# Designing a minibinder for a NADAR domain

How can a small protein grip a surface where aliphatic side chains, prolines and aromatic rings mingle with charges? It must cover the nonpolar patches without depriving polar groups of partners. Our target is a NADAR domain-containing protein from the Terrabacteria group, and our binder has 81 residues. All structures and outcomes here come from a prediction model, and real binding may differ.

Target sequence: MTIYFYRVKDAYGSFSNFSPHGFTLEGYYWPTAEHYYQAHKFFGTPYEAFGHAIRIAPTPEAAAQLGRSGRYPVHPQWDQLKQAVMWRALVAKFTTHAELRELLLATVDEELVEDSPVDRYWGCGSDRQGSNYLGRLLMHLRHCLRQGADLHVFTPLQDCPFCQMP

Starting binder: VEVEDLANMSLEEYRKLLASIPLRDFPSSPGYHEFSEEDRRAIIKDIIKAVLEAFEAFAKRRARRDDDDDDDDERRRRRAR

Modelled complex:
């Protein structure tokens, strides 16, 4: 069985980075995982102030728009960092909100897919052939939670179907 | 600041929130302090402008939603995702 999620209002919409499930991490409150993700493009750069401005964007849509705007250069190693940044956000979100942890665990072994028509890295894209790293990170988190694994240990997932763990 | 609080702020409240963040004084930003003082001020001014424009766009959409009796506007805002 495959669970497709995308819109916040849908049955599994709380898996979206846009869901209003905030958390405190690294001394700051983050209104959504999207705020965290987009802001961290600029931490470790001369433009950390832009990251803090994104932290208080009025909506996750605004945070995403600001973070994708090209107004300032992102971290030069962003492509190498972004999975770990997303992982930290997901760990904080799902451990802060017990109802989300329980919903994730209740999916047992179902495949989780972000049904994004445009994002082929985090989601599956319009042809559903994208890498779905958001869904894969959620399935990895589900596995770690069931095993009682250390959530602070993270190795970036590879683009290989056989490397995906339930 | 929680998402619900941000969603309900007036522009004046949001300006106060933004002013409370010491954007000019973050000490650990690599390379930021190598800019001239003039360039640093321009960067901060531009950042403030970008965020206020994002808030103003959001406030416009919120005002249109308040004129409607239906929750469909939130669903419409998220369909392009």
């Amino acid at each position: 069985m495959t669970i497709y999620f995308y819109r916040v209002k849908d049955a599994y919409g709380s898996f979206s980075n846009f869901s209003p499930h905030g958390f405190t991490l690294e001394g700051y409150y983050w209104p959504t995982a999207e705020h965290y993700y987009q802001a961290h493009k600029f931490f470790g750069t001369p433009y950390e102030a832009f990251g803090h401005a994104i932290r208080i964007a009025p909506t996750p849509e605004a945070a995403a728009q600001l973070g994708r705007s090209g107004r300032y250069p992102v971290h030069p190693q962003w492509d190498q960092l972004k999975q770990a940044v997303m992982w930290r956000a997901l760990v904080a979100k799902f451990t802060t909100h017990a109802e989300l942890r329980e919903l994730l665990l209740a999916t047992v072994d179902e495949e989780l897919v972000e049904d994004s028509p445009v994002d082929r890295y985090w989601g599956c894209g319009s042809d559903r052939q994208g890498s779905n790293y958001l869904g894969r990170l959620l399935m990895h988190l589900r596995h770690c939670l069931r095993q009682g694994a250390d959530l602070h240990v993270f190795t970036p997932l590879q683009d290989c179907p056989f490397c995906q763990m339930p | 600041v929680e998402v619900e609080d941000l969603a309900n702020m007036s522009l004046e409240e949001y300006r106060k929130l933004l002013a409370s963040i010491p954007l000019r004084d973050f000490p650990s930003s690599p390379g930021y302090h190598e800019f001239s003082e003039e360039d640093r001020r321009a960067i901060i001014k531009d950042i403030i402008k970008a965020v206020l424009e994002a808030f103003e766009a959001f406030a416009k959409r919120r005002a249109r939603r308040d004129d409607d009796d239906d929750d469909d506007d939130e669903r419409r805002r998220r369909r392009a995702r």

Each step makes several changes to the parent sequence, the best binder so far, and is compared with it.

## Step 1: Y14V, A54L, R79N, A80L

These changes are predicted to be very harmful, leaving no reliable binding pose. Binder Tyr14, in helix 2, rests against target Ile56 and hydrogen-bonds to its backbone. Valine cannot supply that side-chain bond, a plausible cost, though the other changes may contribute.

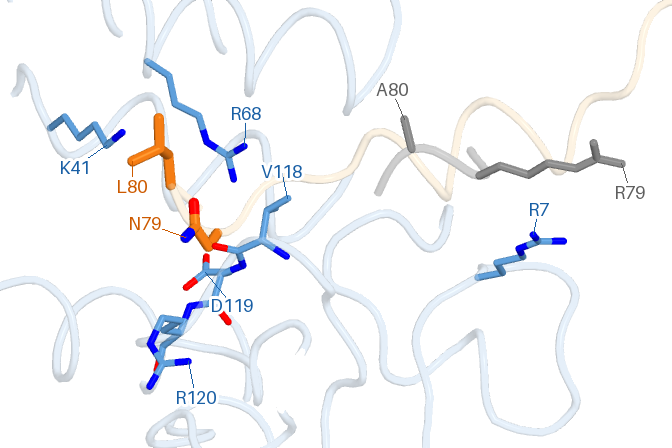
R79N and A80L overlaid on the parent pose near target Arg68, Val118 and Asp119, with old side chains gray, new ones orange and target residues blue. Here and below, any dashes link polar atoms that lie close in one sampled model; a bond that most other predictions lack is treated as absent in the text.

## Step 2: L23V, F26I, S29E, R78M

The modelled interaction gets much weaker, and the placement becomes uncertain. In the parent sequence, Leu23 and Phe26 cover target Ala49 and His52, while Ser29 hydrogen-bonds to the backbone of target Thr45 and Pro46. Smaller side chains may fall short, and the new glutamate could repel target Glu48.

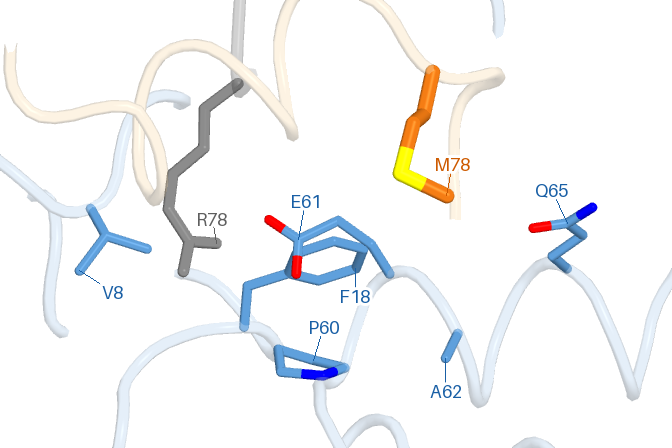
R78M overlaid on the parent pose near target Phe18, Glu61 and Gln65.

## Step 3: L23T, Y32T, F58W

This set is expected to hurt badly, with no dependable pose. The threonines offer less nonpolar surface where binder Leu23 and Tyr32 meet target Ala49 and Pro46. Tryptophan also adds bulk where binder Phe58 lies against target Pro58 and Thr59.

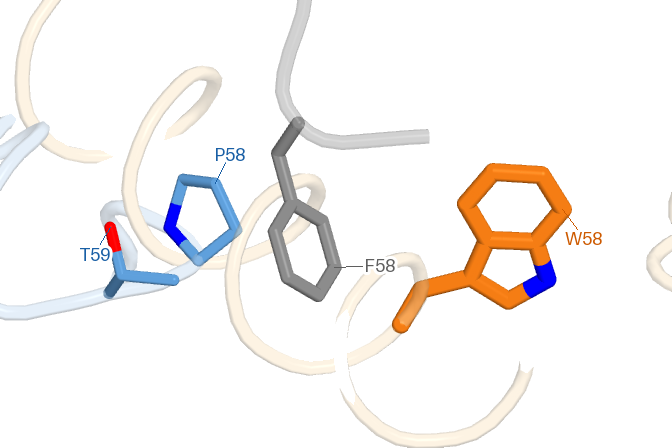
F58W overlaid on the parent pose beside target Pro58 and Thr59.

## Step 4: F26I, D46P, R81L

The changes are predicted to be severely harmful, and docking is unresolved. Binder Asp46 forms a salt bridge with target Arg71 and a hydrogen bond with target Tyr72. Proline removes the carboxylate and may disrupt helix 3, perhaps outweighing any relief from removing binder Arg81 near target Arg68.

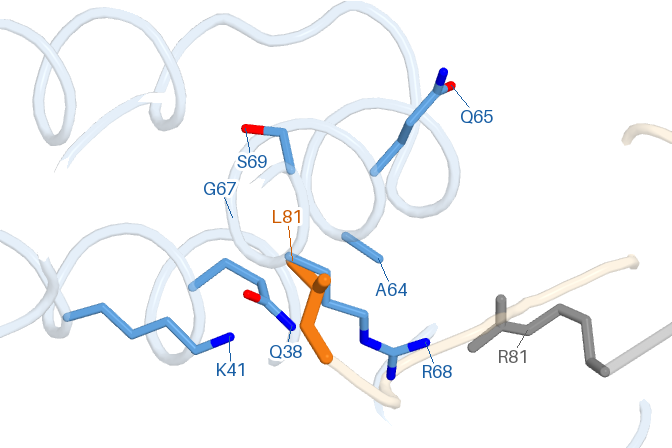
R81L overlaid on the parent pose near target Lys41 and Arg68.

## Step 5: E2T, F26M, F35W

The modelled interaction weakens sharply, without a trustworthy pose. Binder Glu2, Phe26 and Phe35 originally touch target Tyr29, His52 and the Pro46–Tyr47 pair, respectively. All three side chains change shape, so the cause stays open.

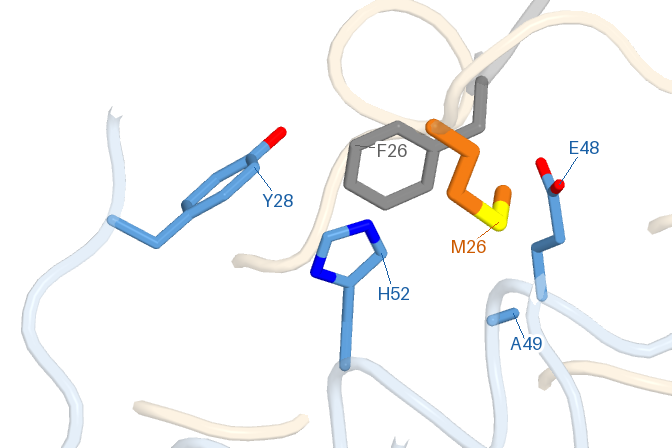
F26M near target Tyr28, Ala49 and His52.

## Step 6: V3L, D25E, D73A

This combination is predicted to be helpful and becomes the parent sequence. In helix 1, Leu3 keeps valine's contacts with target Pro20 and Pro31 and also reaches Thr32 and Pro60. Its extra carbon plausibly fills this proline-rich patch better. Binder positions 25 and 73 make no stable contact, but indirect effects remain possible. Binder Ser29 gains a hydrogen bond to target Glu48.

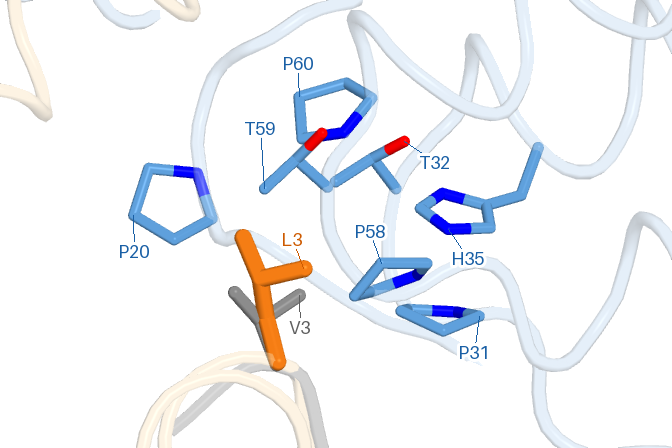
V3L among target Pro20, Pro31, Thr32 and Pro60.

## Step 7: L3M, E53L, R78K

The modelled interaction gets far weaker. Binder Met3 loses target Pro20 and Pro60, suggesting that an unbranched chain fills the patch poorly. Binder Leu53 finds no lasting partner, and Lys78 touches target Val118 where arginine met Phe18 and Arg68.

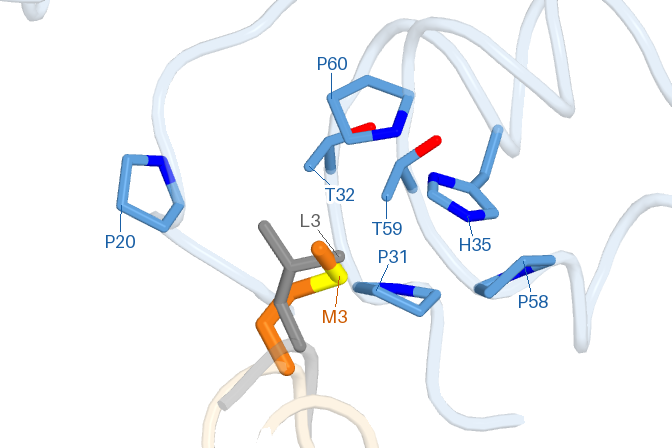
L3M near target Pro20, Pro31, Thr32 and Pro60.

## Step 8: L3F, A50I, R76D, R79N

Together these are expected to hurt greatly. Binder Phe3 and Ile50 keep their predecessors' partners, so the tail is the likelier explanation. Replacing Arg76 removes hydrogen bonds to target Tyr6 and Ser16, and replacing Arg79 removes salt bridges to target Glu34 and Glu114.

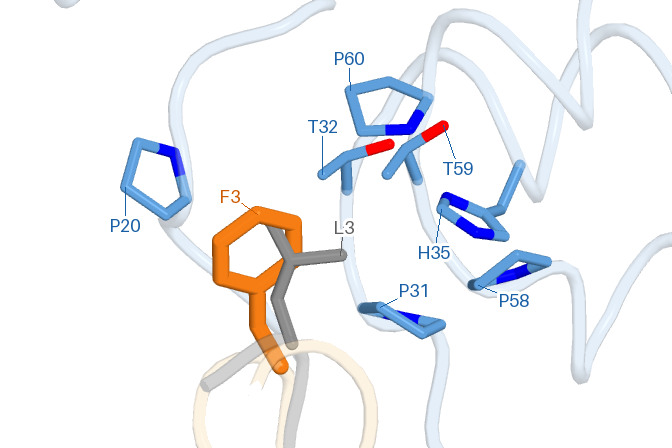
L3F among target Pro20, Pro31, Thr32 and Pro60.

## Step 9: F26M, S29L, F58L

The predicted effect is harmful. Binder Met26 leaves target His52, while Leu29 lies against target Thr45 and Pro46 but lacks the hydroxyl that bonded to Glu48. Binder Leu58 keeps phenylalanine's partners. New contacts from binder Ile21 and Pro22 to target His52 apparently do not compensate.

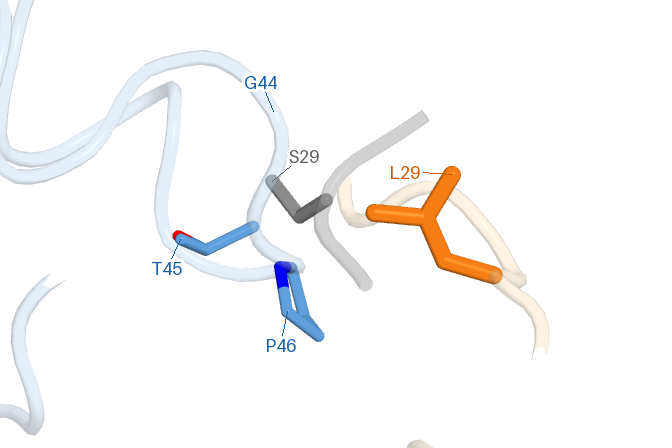
S29L beside target Gly44, Thr45 and Pro46, with the parent overlaid on the new pose.

## Step 10: L17F, E53L, A80L

The modelled interaction becomes much weaker, and the binder shifts. Leu17 sits against target Ile56, whereas Phe17 only grazes it, and binder Leu6 loses that contact too. The ring may fit this cluster badly. Neither new leucine makes substantial contact.

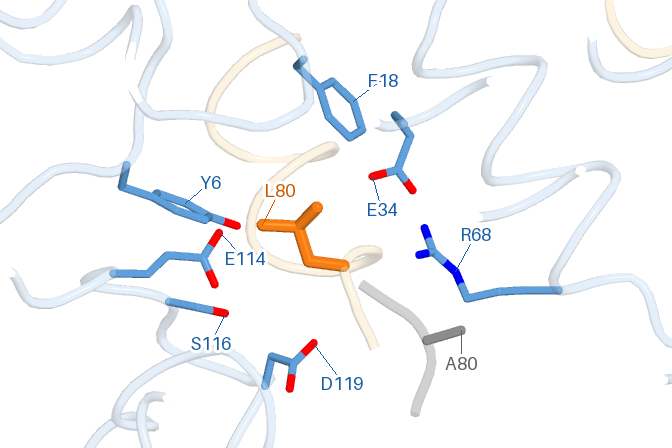
A80L near target Arg68 and Asp119, with the parent overlaid on the new pose.

## Step 11: L3Y, D46H, E74A, R76K

These changes are expected to hurt severely, leaving no credible pose. Binder Tyr3 would bring a hydroxyl toward the proline patch, His46 lacks the negative charge that pairs with target Arg71, and Lys76 offers fewer hydrogen-bond donors than arginine. Any could contribute.

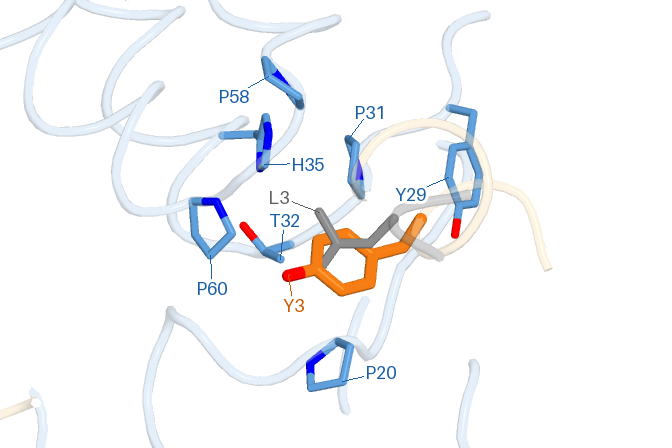
L3Y near target Pro20, Pro31 and Pro60.

## Step 12: F58Q, A73Y, R76F

This set is predicted to be harmful despite new contacts. Binder Tyr73 and Phe76 both reach target Phe18, and Tyr73 hydrogen-bonds to target Ser16. However, Arg76's bonds disappear, and polar Gln58 gives up the ring's contact with target Pro58, possibly the greater loss.

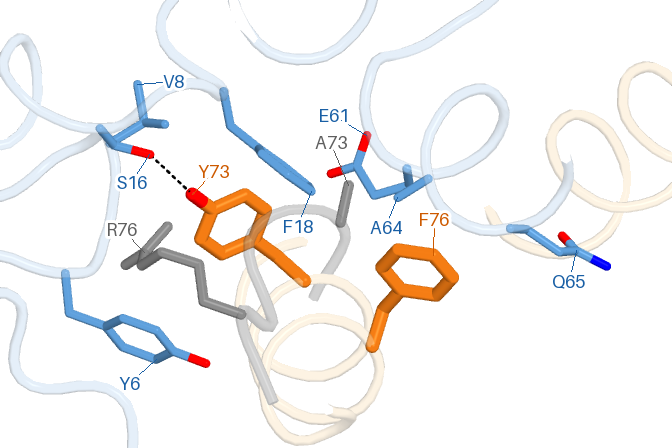
R76F and A73Y near target Ser16, Phe18 and Glu61, with the parent overlaid on the new pose.

## Step 13: P30S, F58Y, E74Y

The modelled interaction is far weaker. Binder Tyr58 keeps its contacts, and Tyr74 gains a hydrogen bond to target Gln65. But binder Ser30 loses proline's contact with target Gly44, and neighbouring Ser29 releases target Glu48. Proline's rigidity may hold this loop in place.

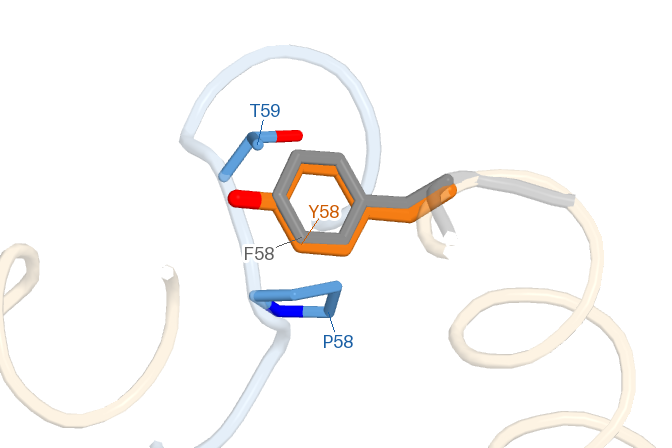
F58Y beside target Pro58 and Thr59.

## Step 14: I21V, P22V, I43L, R78K

These changes are expected to help, giving a new parent sequence. Binder Val21 adds target His52 to its Ile56 contact, while Val22 brushes target Ala49 and Ala53. Nearby, binder Leu18 reaches target Ala53, and Glu25 hydrogen-bonds to target Tyr28. Helix 2 may therefore seat better, although helix 1 loses some contacts.

Binder Leu43 stays against target Tyr47 and Tyr72, and Lys78 trades target Phe18 for Val118. R78K also appears in step 7, so a change cannot be judged by its group's outcome alone.

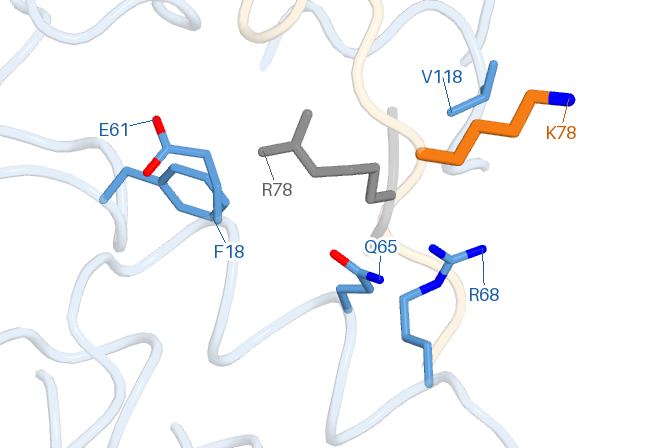
R78K near target Phe18, Arg68 and Val118.

## Step 15: L6K, A54Q, R75L

The modelled interaction gets weaker, even though binder Gln54 hydrogen-bonds to target Gln65 and Leu75 makes a backbone bond to target Tyr6. Binder Lys6 still touches target Ile56 but brings charge to a nonpolar cluster. That may explain why binder Tyr14 no longer rests against it.

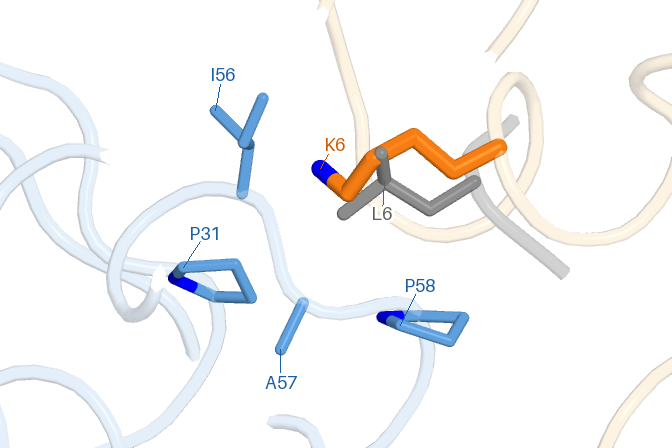
L6K beside target Ile56 and Ala57.

## Step 16: V1M, E74A, R76I

The changes are predicted to be harmless but offer no clear gain, so the parent sequence stays. Binder position 1 only skims target Tyr29 and Pro31, and Arg76 by now only skims target Tyr6. Removing binder Glu74's charge near target Glu61 brings no evident benefit in this combination.

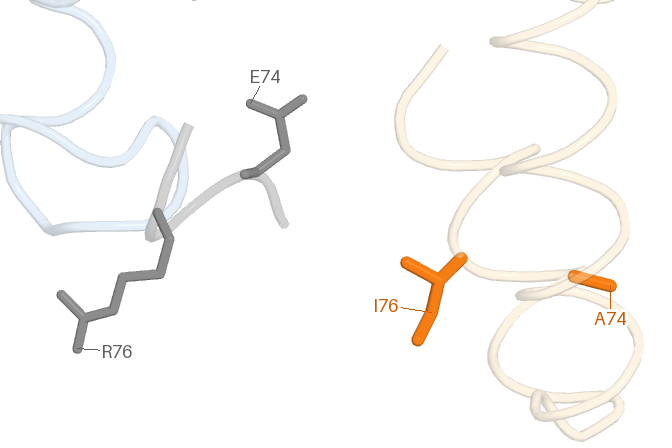
R76I and E74A, with the parent overlaid on the new pose and no target residue close enough to draw.

## Step 17: L6A, A7I, F26W

This set is expected to hurt greatly. Binder Ala6 touches target Pro58 instead of Ile56, and Tyr14 also stops resting against Ile56, suggesting a loosened cluster. Binder Ile7 adds little contact. Trp26 keeps target Ala49, but its bulk may pull binder Val21 off target His52.

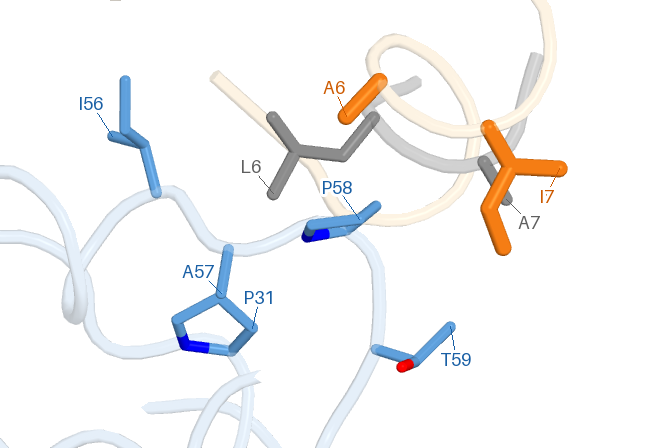
L6A and A7I near target Ile56 and Pro58.

## The resulting design

The best design comes from step 14 and carries V3L, I21V, P22V, D25E, I43L, D73A and R78K. Its modelled interaction is much stronger than the starting binder's, with a confidently predicted interface.

Final binder: VELEDLANMSLEEYRKLLASVVLREFPSSPGYHEFSEEDRRALIKDIIKAVLEAFEAFAKRRARRDDDDDDDAERRRKRAR

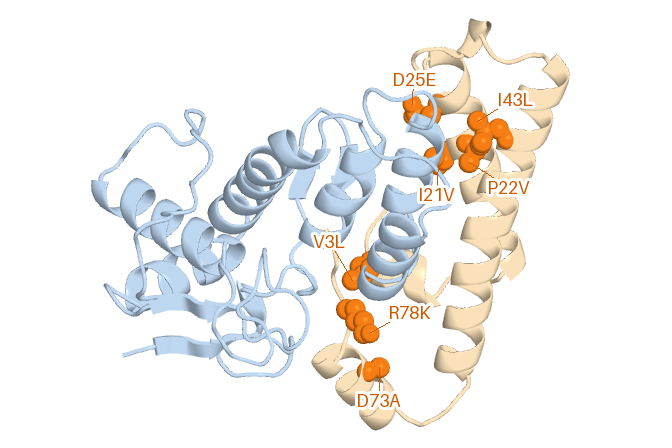
The final complex, with the target pale blue, the binder pale orange and side chains that differ from the start as orange spheres.

## What this target wants

No change is tested alone, so these preferences are inferences. The predictions favor a nonpolar cluster around target Ile56, built from binder Leu6, Leu17, Leu18 and Val21, with Tyr14 adding a hydrogen bond. They favor leucine at binder position 3 for the proline patch, Phe26 near target Ala49, and Pro30 in the following loop.

Along binder helix 3, aliphatic residues at 43, 47 and 51 cover the surface around target Tyr47, Phe50 and Tyr72. Phe55 and Phe58 cover target Pro58, and Asp46 pairs with target Arg71. In the tail, binder Arg79 and Arg81 complement target Glu114 and Asp119, although tail contacts vary between models.

The predictions argue against putting charge into the Ile56 cluster, greatly resizing its side chains, removing the binder's Asp46 carboxylate, or trading established nonpolar contacts for new ones at the periphery.